Q: The target is a PucR C-terminal helix-turn-helix domain-containing protein from Mycobacteriales.

Target sequence: MLDTLGPLASDTANDARLRETLRVFLQAGSSYTAAAEKLLLHPNSVRYRVNRAIERRARPIGEDRLEVELALLACKHFQQAVLQAG

Starting nanobody, numbered sequentially along the chain: QVQLVESGGGLVQAGGTLKLSCAASGSEVNILLMAWYRQAPGKQRELVASITIDDSTDYADSVKGRFTISKDNAENTLYLRMNSLKPEDTAVYYCKAYLAPKRKLVSYWGQGTQVTVSS

A model of the two together, with the target as the first chain:
């Protein structure tokens, strides 16, 4: 988890928001418009948060897309068991 | 450590139906995603269907509308209902589970179950 997401796995409200936005974005086939509809946000807000999430992770999402998606899902469902302190 | 045991394979005529099962057992079973893969002779193993802890499903295009993945959380069992089977569905079907014990992503494979579809 921590290696996959880096600082994005932090147990803070801001990182939780970034993780959820990135998770929905990837699940929606990397579509800002589709993710925005699901999150009830403007597409520009989704774009900003996705960019921030990628920056927070400190590397692009490439061949490790499945690992990233699973790590985000683990953070959502197991929280304290997988998140790092603040 | 998780062990996966598949069952329900067999010989069926084209147009038929089979239901595969995959029972997961072990001391830690916080499973994030379970999937069915298949491998036909001389081919690479390919994803058939997957289901997440959130019940989100995904299917290979070749099986959409014919196969249904499901799970029983109380029994830690994954299912694949296969309808309208075709000879090209002939393969060994493998169960795979992804988990996150101790903040690391790991996965486990089952041993596989043979499905043979005859004309």
């Amino acid at each position: 988890m921590l290696d996959t997401l880096g600082p994005l796995a932090s147990d803070t409200a801001n990182d939780a928001r970034l993780r959820e936005t990135l998770r929905v974005f990837l699940q929606a086939g990397s579509s800002y418009t589709a993710a925005a509809e699901k999150l009830l946000l403007h597409p520009n807000s989704v774009r900003y948060r996705v960019n921030r999430a990628i920056e927070r992770r400190a590397r692009p999402i490439g061949e490790d897309r499945l690992e990233v998606e699973l790590a985000l899902l683990a953070c959502k469902h197991f929280q304290q068991a997988v998140l790092q302190a603040g | 450590q998780v062990q996966l045991v598949e069952s329900g394979g067999g010989l069926v005529q084209a147009g038929g139906t089979l239901k595969l099962s995959c029972a997961a057992s072990g001391s830690e079973v916080n499973i994030l995603l379970m999937a069915w893969y298949r491998q036909a002779p001389g081919k690479q193993r390919e994803l058939v269907a997957s289901i997440t802890i959130d019940d989100s499903t995904d299917y290979a295009d070749s099986v959409k509308g014919r196969f249904t993945i499901s799970k029983d959380n109380a029994e830690n069992t994954l299912y694949l209902r296969m309808n309208s089977l075709k000879p090209e569905d002939t393969a060994v079907y493998y169960c795979k589970a992804y988990l996150a014990p101790k903040r690391k992503l790991v996965s486990y494979w089952g041993q596989g179950t043979q499905v043979t579809v005859s004309s």

All structures and binding effects here are computed, and would take experiments to confirm.

What does L32Y+L33M+Y98S do to the binder?

A: It is predicted to be strongly deleterious, and no reliable pose emerges. In the starting design, Leu32 of CDR1 rests against the target's helical residues Leu70, Leu73, Ala74 and Phe78. The binder's Leu33 and Tyr98 also cover Leu70, with Tyr98 reaching Leu66. Changing them together probably spoils a close hydrophobic fit, though no single mutation can be blamed.

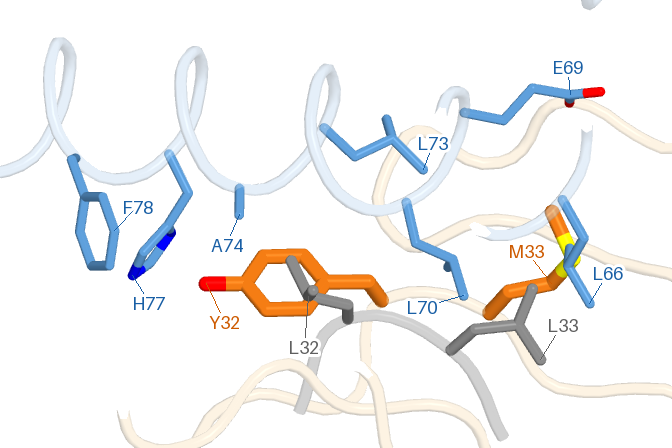
L32Y and L33M near target Leu70, Leu73, Ala74 and Phe78, with old side chains gray, new ones orange and target residues blue. The close-ups each come from a single predicted structure, whose polar contacts are dashed; the text counts only contacts that most of the models share.

Q: What about T52N+L105I?

A: This mutant is predicted to bind better and becomes the parent sequence. In CDR2, Asn52 touches the target's Leu73 as threonine did. In CDR3, Ile105 keeps leucine's contacts with the target's Met1 and Leu70 but leaves Glu67. The binder's Ser56 also gains a hydrogen bond to the target's Gln27. That bond may help, but the two mutations' shares are unknown.

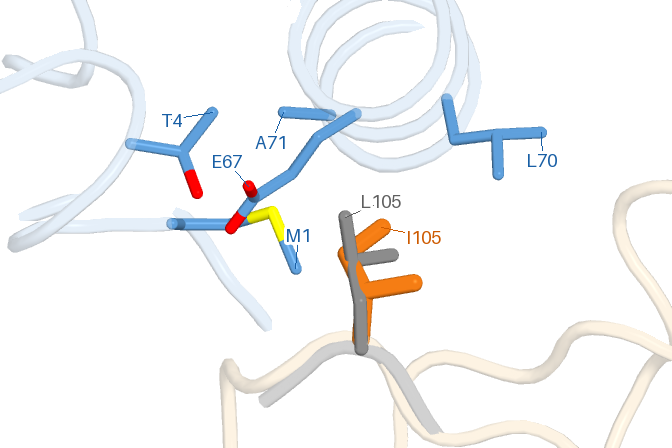
L105I beside target Met1, Glu67, Leu70 and Ala71.

Q: How does L33I+Y98K fare?

A: It comes out far behind in the prediction, with no dependable pose. The binder's Leu33 and Tyr98 both shield the target's Leu70. Isoleucine branches closer to the backbone, and lysine replaces a ring with a charged chain, so either could disturb that nonpolar patch.

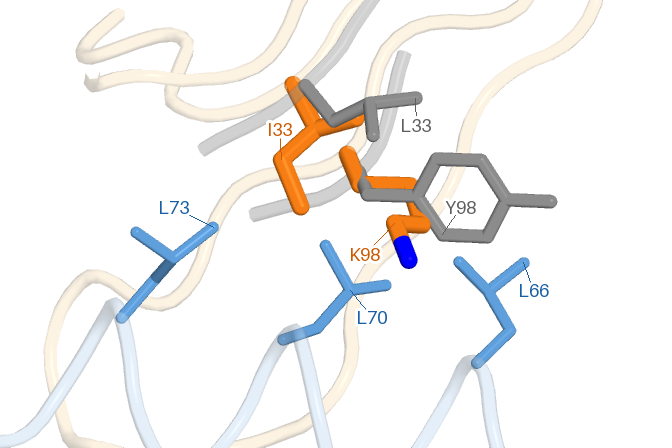
Y98K and L33I overlaid on the parent's pose, near target Leu66, Leu70 and Leu73.

Q: And I31A+T57L+A100L?

A: The prediction has it binding worse. Binder positions 31 and 57 make no lasting target contact before or after. Leu100 in CDR3 keeps alanine's contact with the target's Phe78 and adds Met1, while Ile105 reaches the target's Ala71. However, the binder's Leu32 loses Phe78 and Ser56 loses its bond to Gln27, suggesting that the loops settle differently.

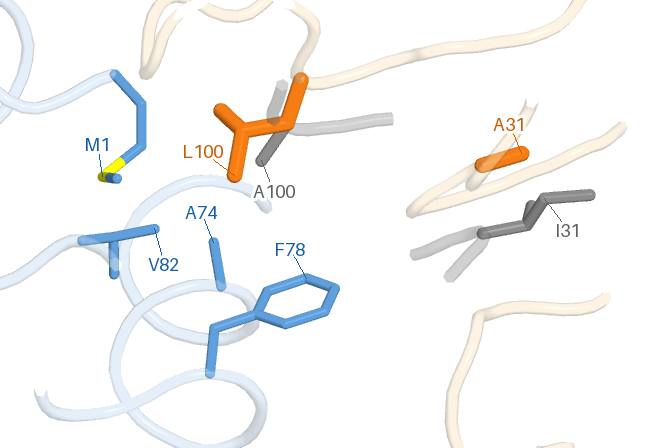
A100L and I31A with target Met1, Ala74, Phe78 and Val82.

Q: What happens with M34L+A100L+P101E?

A: It is predicted to stabilize the complex, and is the new parent sequence. Binder positions 34 and 101 have no steady target contact either way. Leu100 now spans the target's Phe78 and Val82, and Ile105 gains Ala71. The binder's Arg103 trades a backbone hydrogen bond with the target's Met1 for a bond to Val82's backbone. Leucine plausibly fills nonpolar space that alanine leaves open, but A100L also appears in the previous mutant, so its companions evidently matter.

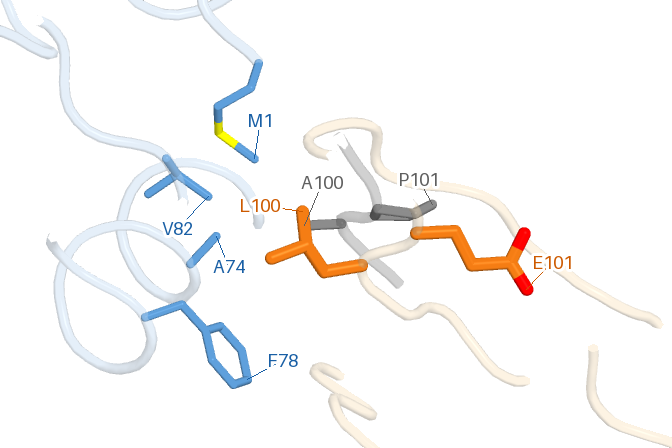
A100L and P101E with target Met1, Ala74, Phe78 and Val82.

Q: What is the effect of L33F+N52G+S56L+R103Q?

A: The combination is predicted to be deleterious. Phe33 still touches the target's Leu70, but Gly52 leaves Leu73, and Leu56 meets Gln27 without serine's hydrogen bond. Gln103 bonds to the target's backbone at Met1 and Ala81, losing arginine's bond to Val82. The binder's Leu32 also leaves Leu73, and although Asp54 moves against that residue, it loses its salt bridges to the target's Arg23 and Lys76. These scattered losses suggest a looser fit.

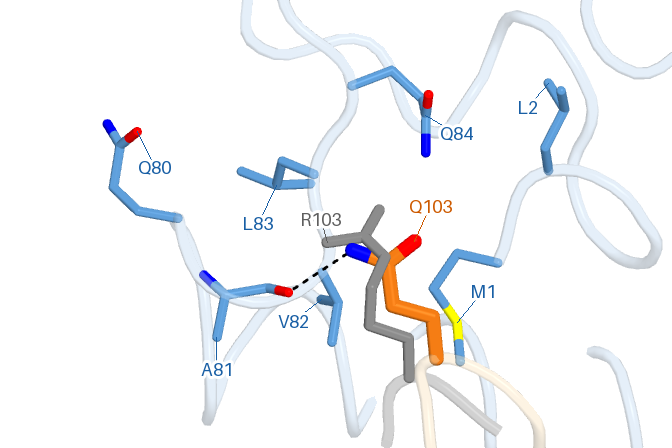
R103Q beside target Met1, Ala81, Val82 and Leu83.

Q: How about N30A+R103I?

A: It is predicted to be neutral, so the parent sequence stays. Ala30 touches the target's Phe78 as asparagine did, though the binder's Leu32 slips off it. Ile103 gives up arginine's packing and hydrogen bonds at the target's Ala81 and Val82, and pairs backbone to backbone with Met1. That exchange may compensate, so arginine seems replaceable here.

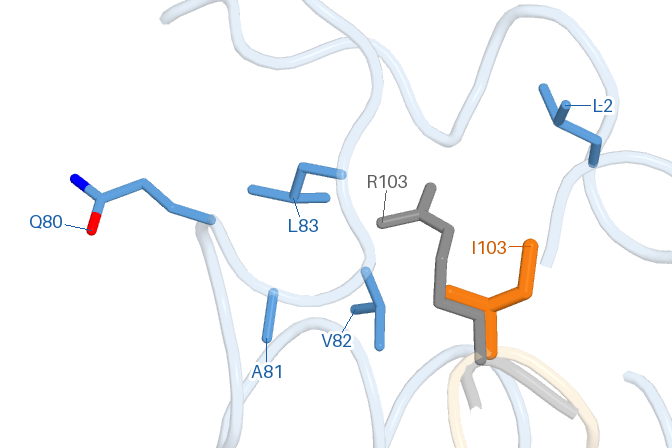
R103I near target Leu2, Ala81, Val82 and Leu83.

Q: What does I53L+S56D do?

A: Predicted binding is about the same, and neither mutation is kept. Leu53 retains isoleucine's contact with the target's His77 and adds Phe78. Asp56 lies against the target's Gln27 without serine's hydrogen bond. The gain and loss may cancel, or both may be minor.

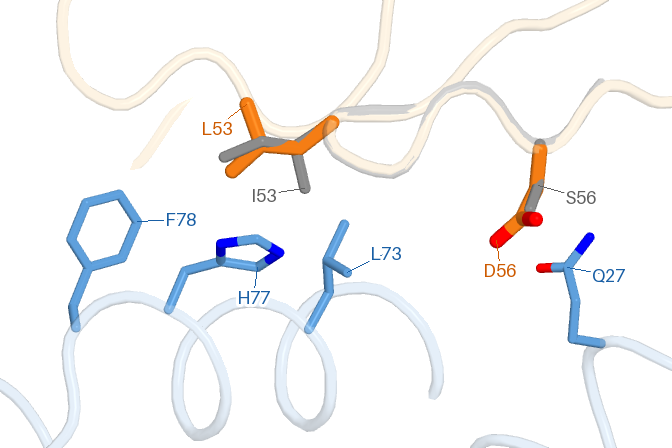
I53L and S56D with target Gln27, Leu73, His77 and Phe78.

Q: And N30Y+D54H?

A: This pair is predicted to destabilize the complex greatly. Tyr30 remains on the target's Phe78. His54 keeps the hydrogen bond to the target's His77 but lacks aspartate's negative charge and its salt bridges to Arg23 and Lys76. The binder's Leu33 gains the target's Leu66, but Leu32 loses Leu73 and Phe78, and Arg103 loses its Val82 bond. The bulkier rings may displace the central packing.

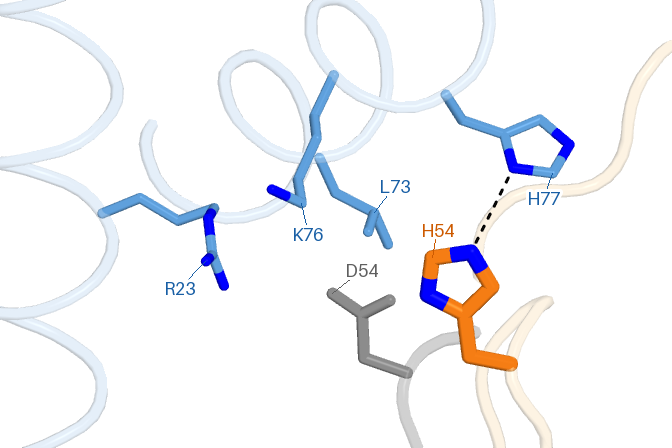
D54H among target Arg23, Leu73, Lys76 and His77.

Q: What about N30K+D54N+S56D?

A: It comes out level in the prediction and is not carried forward. Lys30 still touches the target's Phe78, and Asp56 both packs against Gln27 and keeps the hydrogen bond. Asn54 loses aspartate's salt bridges and His77 bond, only grazing the target. Unless the other mutations compensate, those bonds are dispensable, so lost charge alone may not explain the previous mutant.

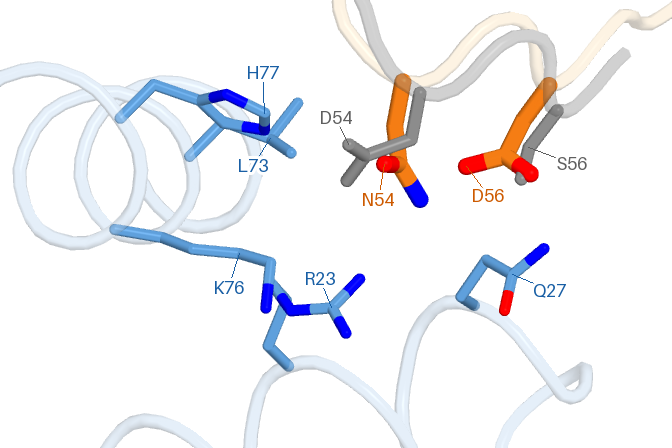
D54N and S56D with target Arg23, Gln27, Lys76 and His77.

Q: How does L33K+D54S+Y98W+R103Y compare?

A: It is predicted to bind worse. Lys33 and Trp98 preserve the contacts with the target's Leu70, and Trp98 with Leu66, but lysine brings charge to a hydrophobic surface. Ser54 keeps the bond to the target's His77 without the salt bridges. Tyr103 lies against the target's Met1 and Val82, lacking arginine's hydrogen bonds. Any of these could contribute.

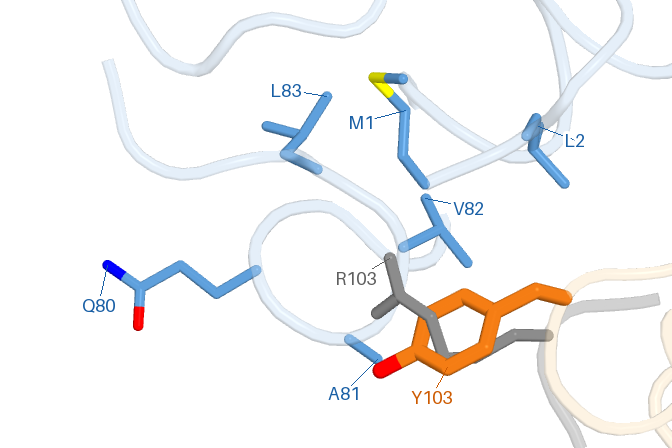
R103Y beside target Met1, Ala81, Val82 and Leu83.

Q: What comes of D54Y+S56V+L100F?

A: This mutant falls behind in the prediction. Tyr54 keeps the bond to the target's His77 and replaces the salt bridges with packing on Leu73, Lys76 and His77. Val56 touches the target's Gln27 without bonding to it. Phe100 covers the target's Phe78 and Val82 as leucine did, but the binder's Arg103 stops packing on Val82, possibly crowded by the ring.

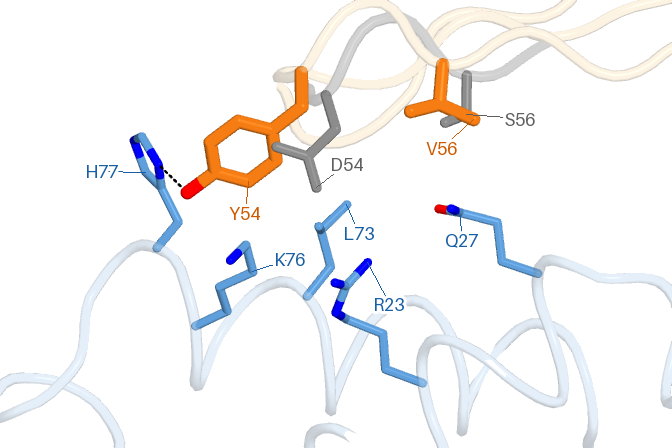
D54Y and S56V with target Arg23, Gln27, Leu73, Lys76 and His77.

Q: And V29A+S56V+L99V+K104R?

A: It is predicted to be beneficial and takes over as the parent sequence. Val56 again swaps the Gln27 hydrogen bond for packing. Ala29 and Arg104, at positions previously out of steady contact, merely brush the target's Phe78 and Met1 respectively, and position 99 stays clear. The binder's Leu100 gains the target's Ala74 and Arg103 regains its Met1 backbone bond, while Asn30 leaves Phe78 and Asp54 loses Arg23. Better seating of CDR3 is a possible explanation.

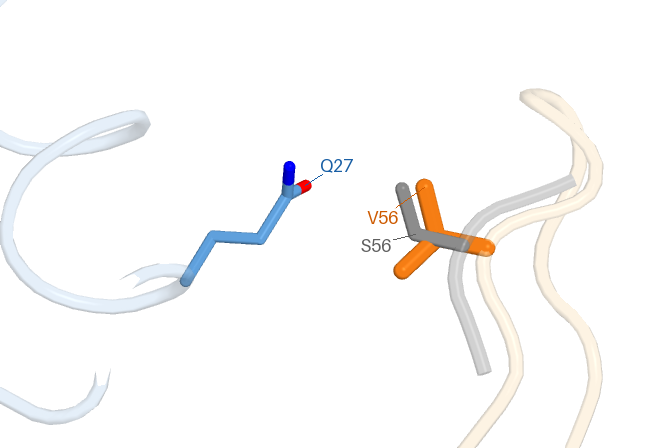
S56V next to target Gln27.

Q: What does V56Y+R103F+I105W do?

A: Binding is predicted to be much worse. Tyr56 adds a hydrogen bond to the backbone of the target's Gln27, but Phe103 loses arginine's bonds to Met1, Ala81 and Val82 and hardly reaches the target. Trp105 keeps the target's Leu70 and trades Met1 and Ala71 for Glu67. The binder's Ile53 also leaves Phe78, and Leu100 leaves Ala74. The large rings probably keep CDR3 from settling in.

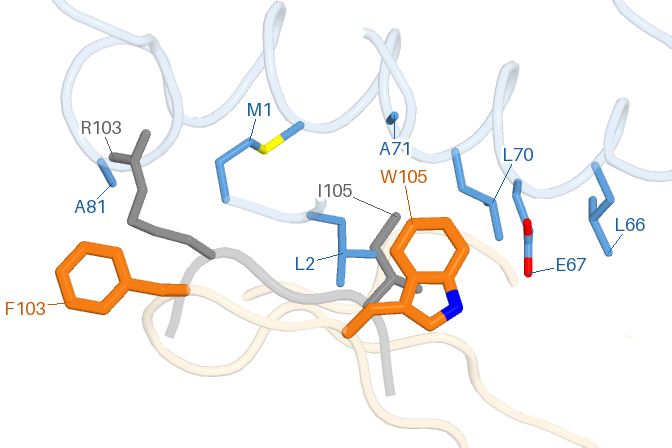
R103F and I105W near target Met1, Glu67, Leu70, Ala71 and Ala81.

Q: How about L32D+D54Y+L100N+I105V?

A: The prediction puts it far behind and yields no trustworthy pose. In the parent, the binder's Leu32, Leu100 and Ile105 cover the target's nonpolar face from Leu70 to Val82. Aspartate and asparagine would be costly to bury there, and valine has less reach. Tyr54 also removes the charge that pairs with the target's Lys76. Their separate effects are unknown.

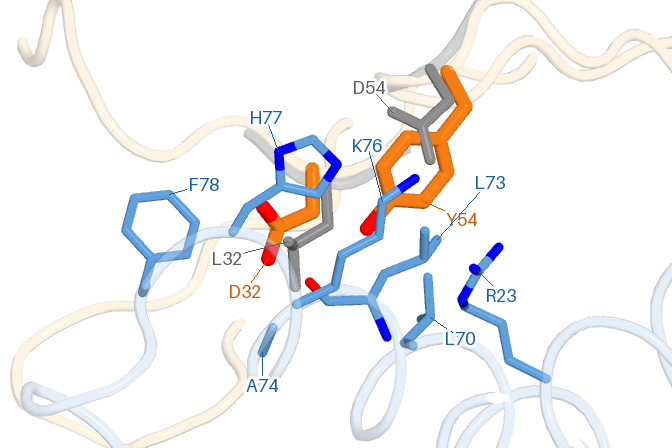
D54Y and L32D overlaid on the parent's pose, near target Leu70, Leu73, Lys76, His77 and Phe78.

Q: What about I53M+L100F+R103K?

A: It is predicted to destabilize the complex. Met53 adds the target's Leu73 to its contacts, and Phe100 adds Leu2 and Ala81. Lys103, however, only rests on the target's Met1, without arginine's hydrogen bonds, and the binder's Val56 leaves Gln27. The wider packing apparently does not make up for these changes.

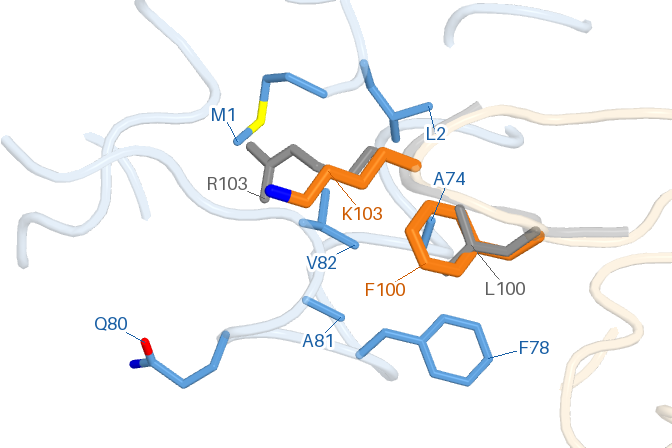
R103K and L100F with target Met1, Leu2, Phe78, Ala81 and Val82.

Q: And N52S+D54P+Y98F+L100A?

A: This set is predicted to be highly deleterious. Phe98 keeps tyrosine's contacts, but Ser52 loses the target's Leu73, Pro54 loses Lys76 and His77, and Ala100 retains only Phe78. The binder's Ile53 and Val56 also lose Phe78 and Gln27 respectively. CDR3 rearranges: Lys102 bonds to the target's backbone at Met1 and Leu83, and Arg103 gains Asp3 while losing its Ala81 bond. Proline may distort CDR2 while alanine leaves a gap under CDR3.

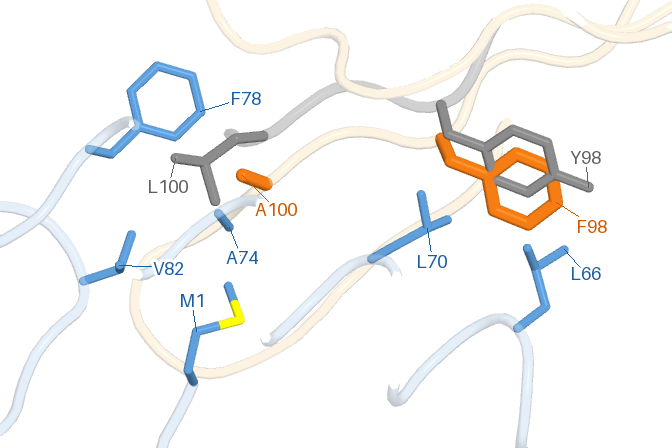
L100A and Y98F with target Leu66, Leu70, Ala74, Phe78 and Val82.

Q: Which design is best overall?

A: The one carrying V29A+M34L+T52N+S56V+L99V+A100L+P101E+K104R+L105I. It is predicted to bind far better than the starting design, with a confidently modelled interface.

Final sequence: QVQLVESGGGLVQAGGTLKLSCAASGSEANILLLAWYRQAPGKQRELVASINIDDVTDYADSVKGRFTISKDNAENTLYLRMNSLKPEDTAVYYCKAYVLEKRRIVSYWGQGTQVTVSS

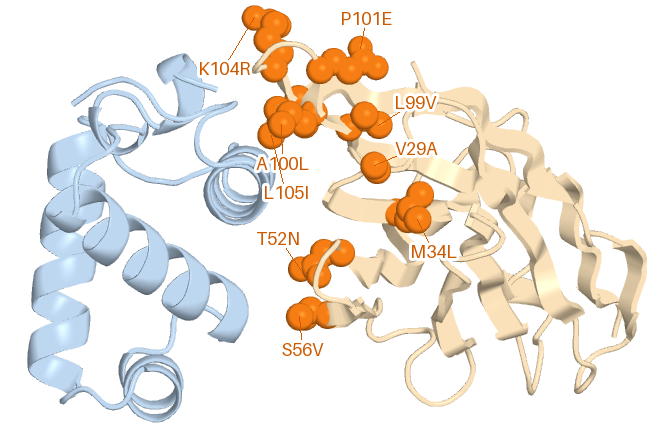
The final complex, with the target pale blue, the binder pale orange and side chains that differ from the start as orange spheres.

Q: What does this target want from a binder?

A: The predictions favor close hydrophobic cover of the target's Leu66, Leu70, Leu73, Ala74, Phe78 and Val82. The binder supplies this with leucines at 32, 33 and 100, an aromatic ring at 98 and isoleucine at 105. Isoleucine or leucine at 53 covers the target's His77 and Phe78, and Asn52 reaches Leu73.

At the edges, they favor binder Asp54 facing the target's Lys76 and His77, and Arg103 bonding to its backbone at Met1, Ala81 and Val82, although Asn54 and Ile103 each appear in a neutral mutant. Binder position 56 accepts serine, aspartate or valine beside the target's Gln27.

They argue against charged or small polar side chains in the hydrophobic center, rings at binder positions 54, 100, 103 and 105, and shrinking position 52. Since every mutant combines several mutations, these are trends rather than proven effects of single residues.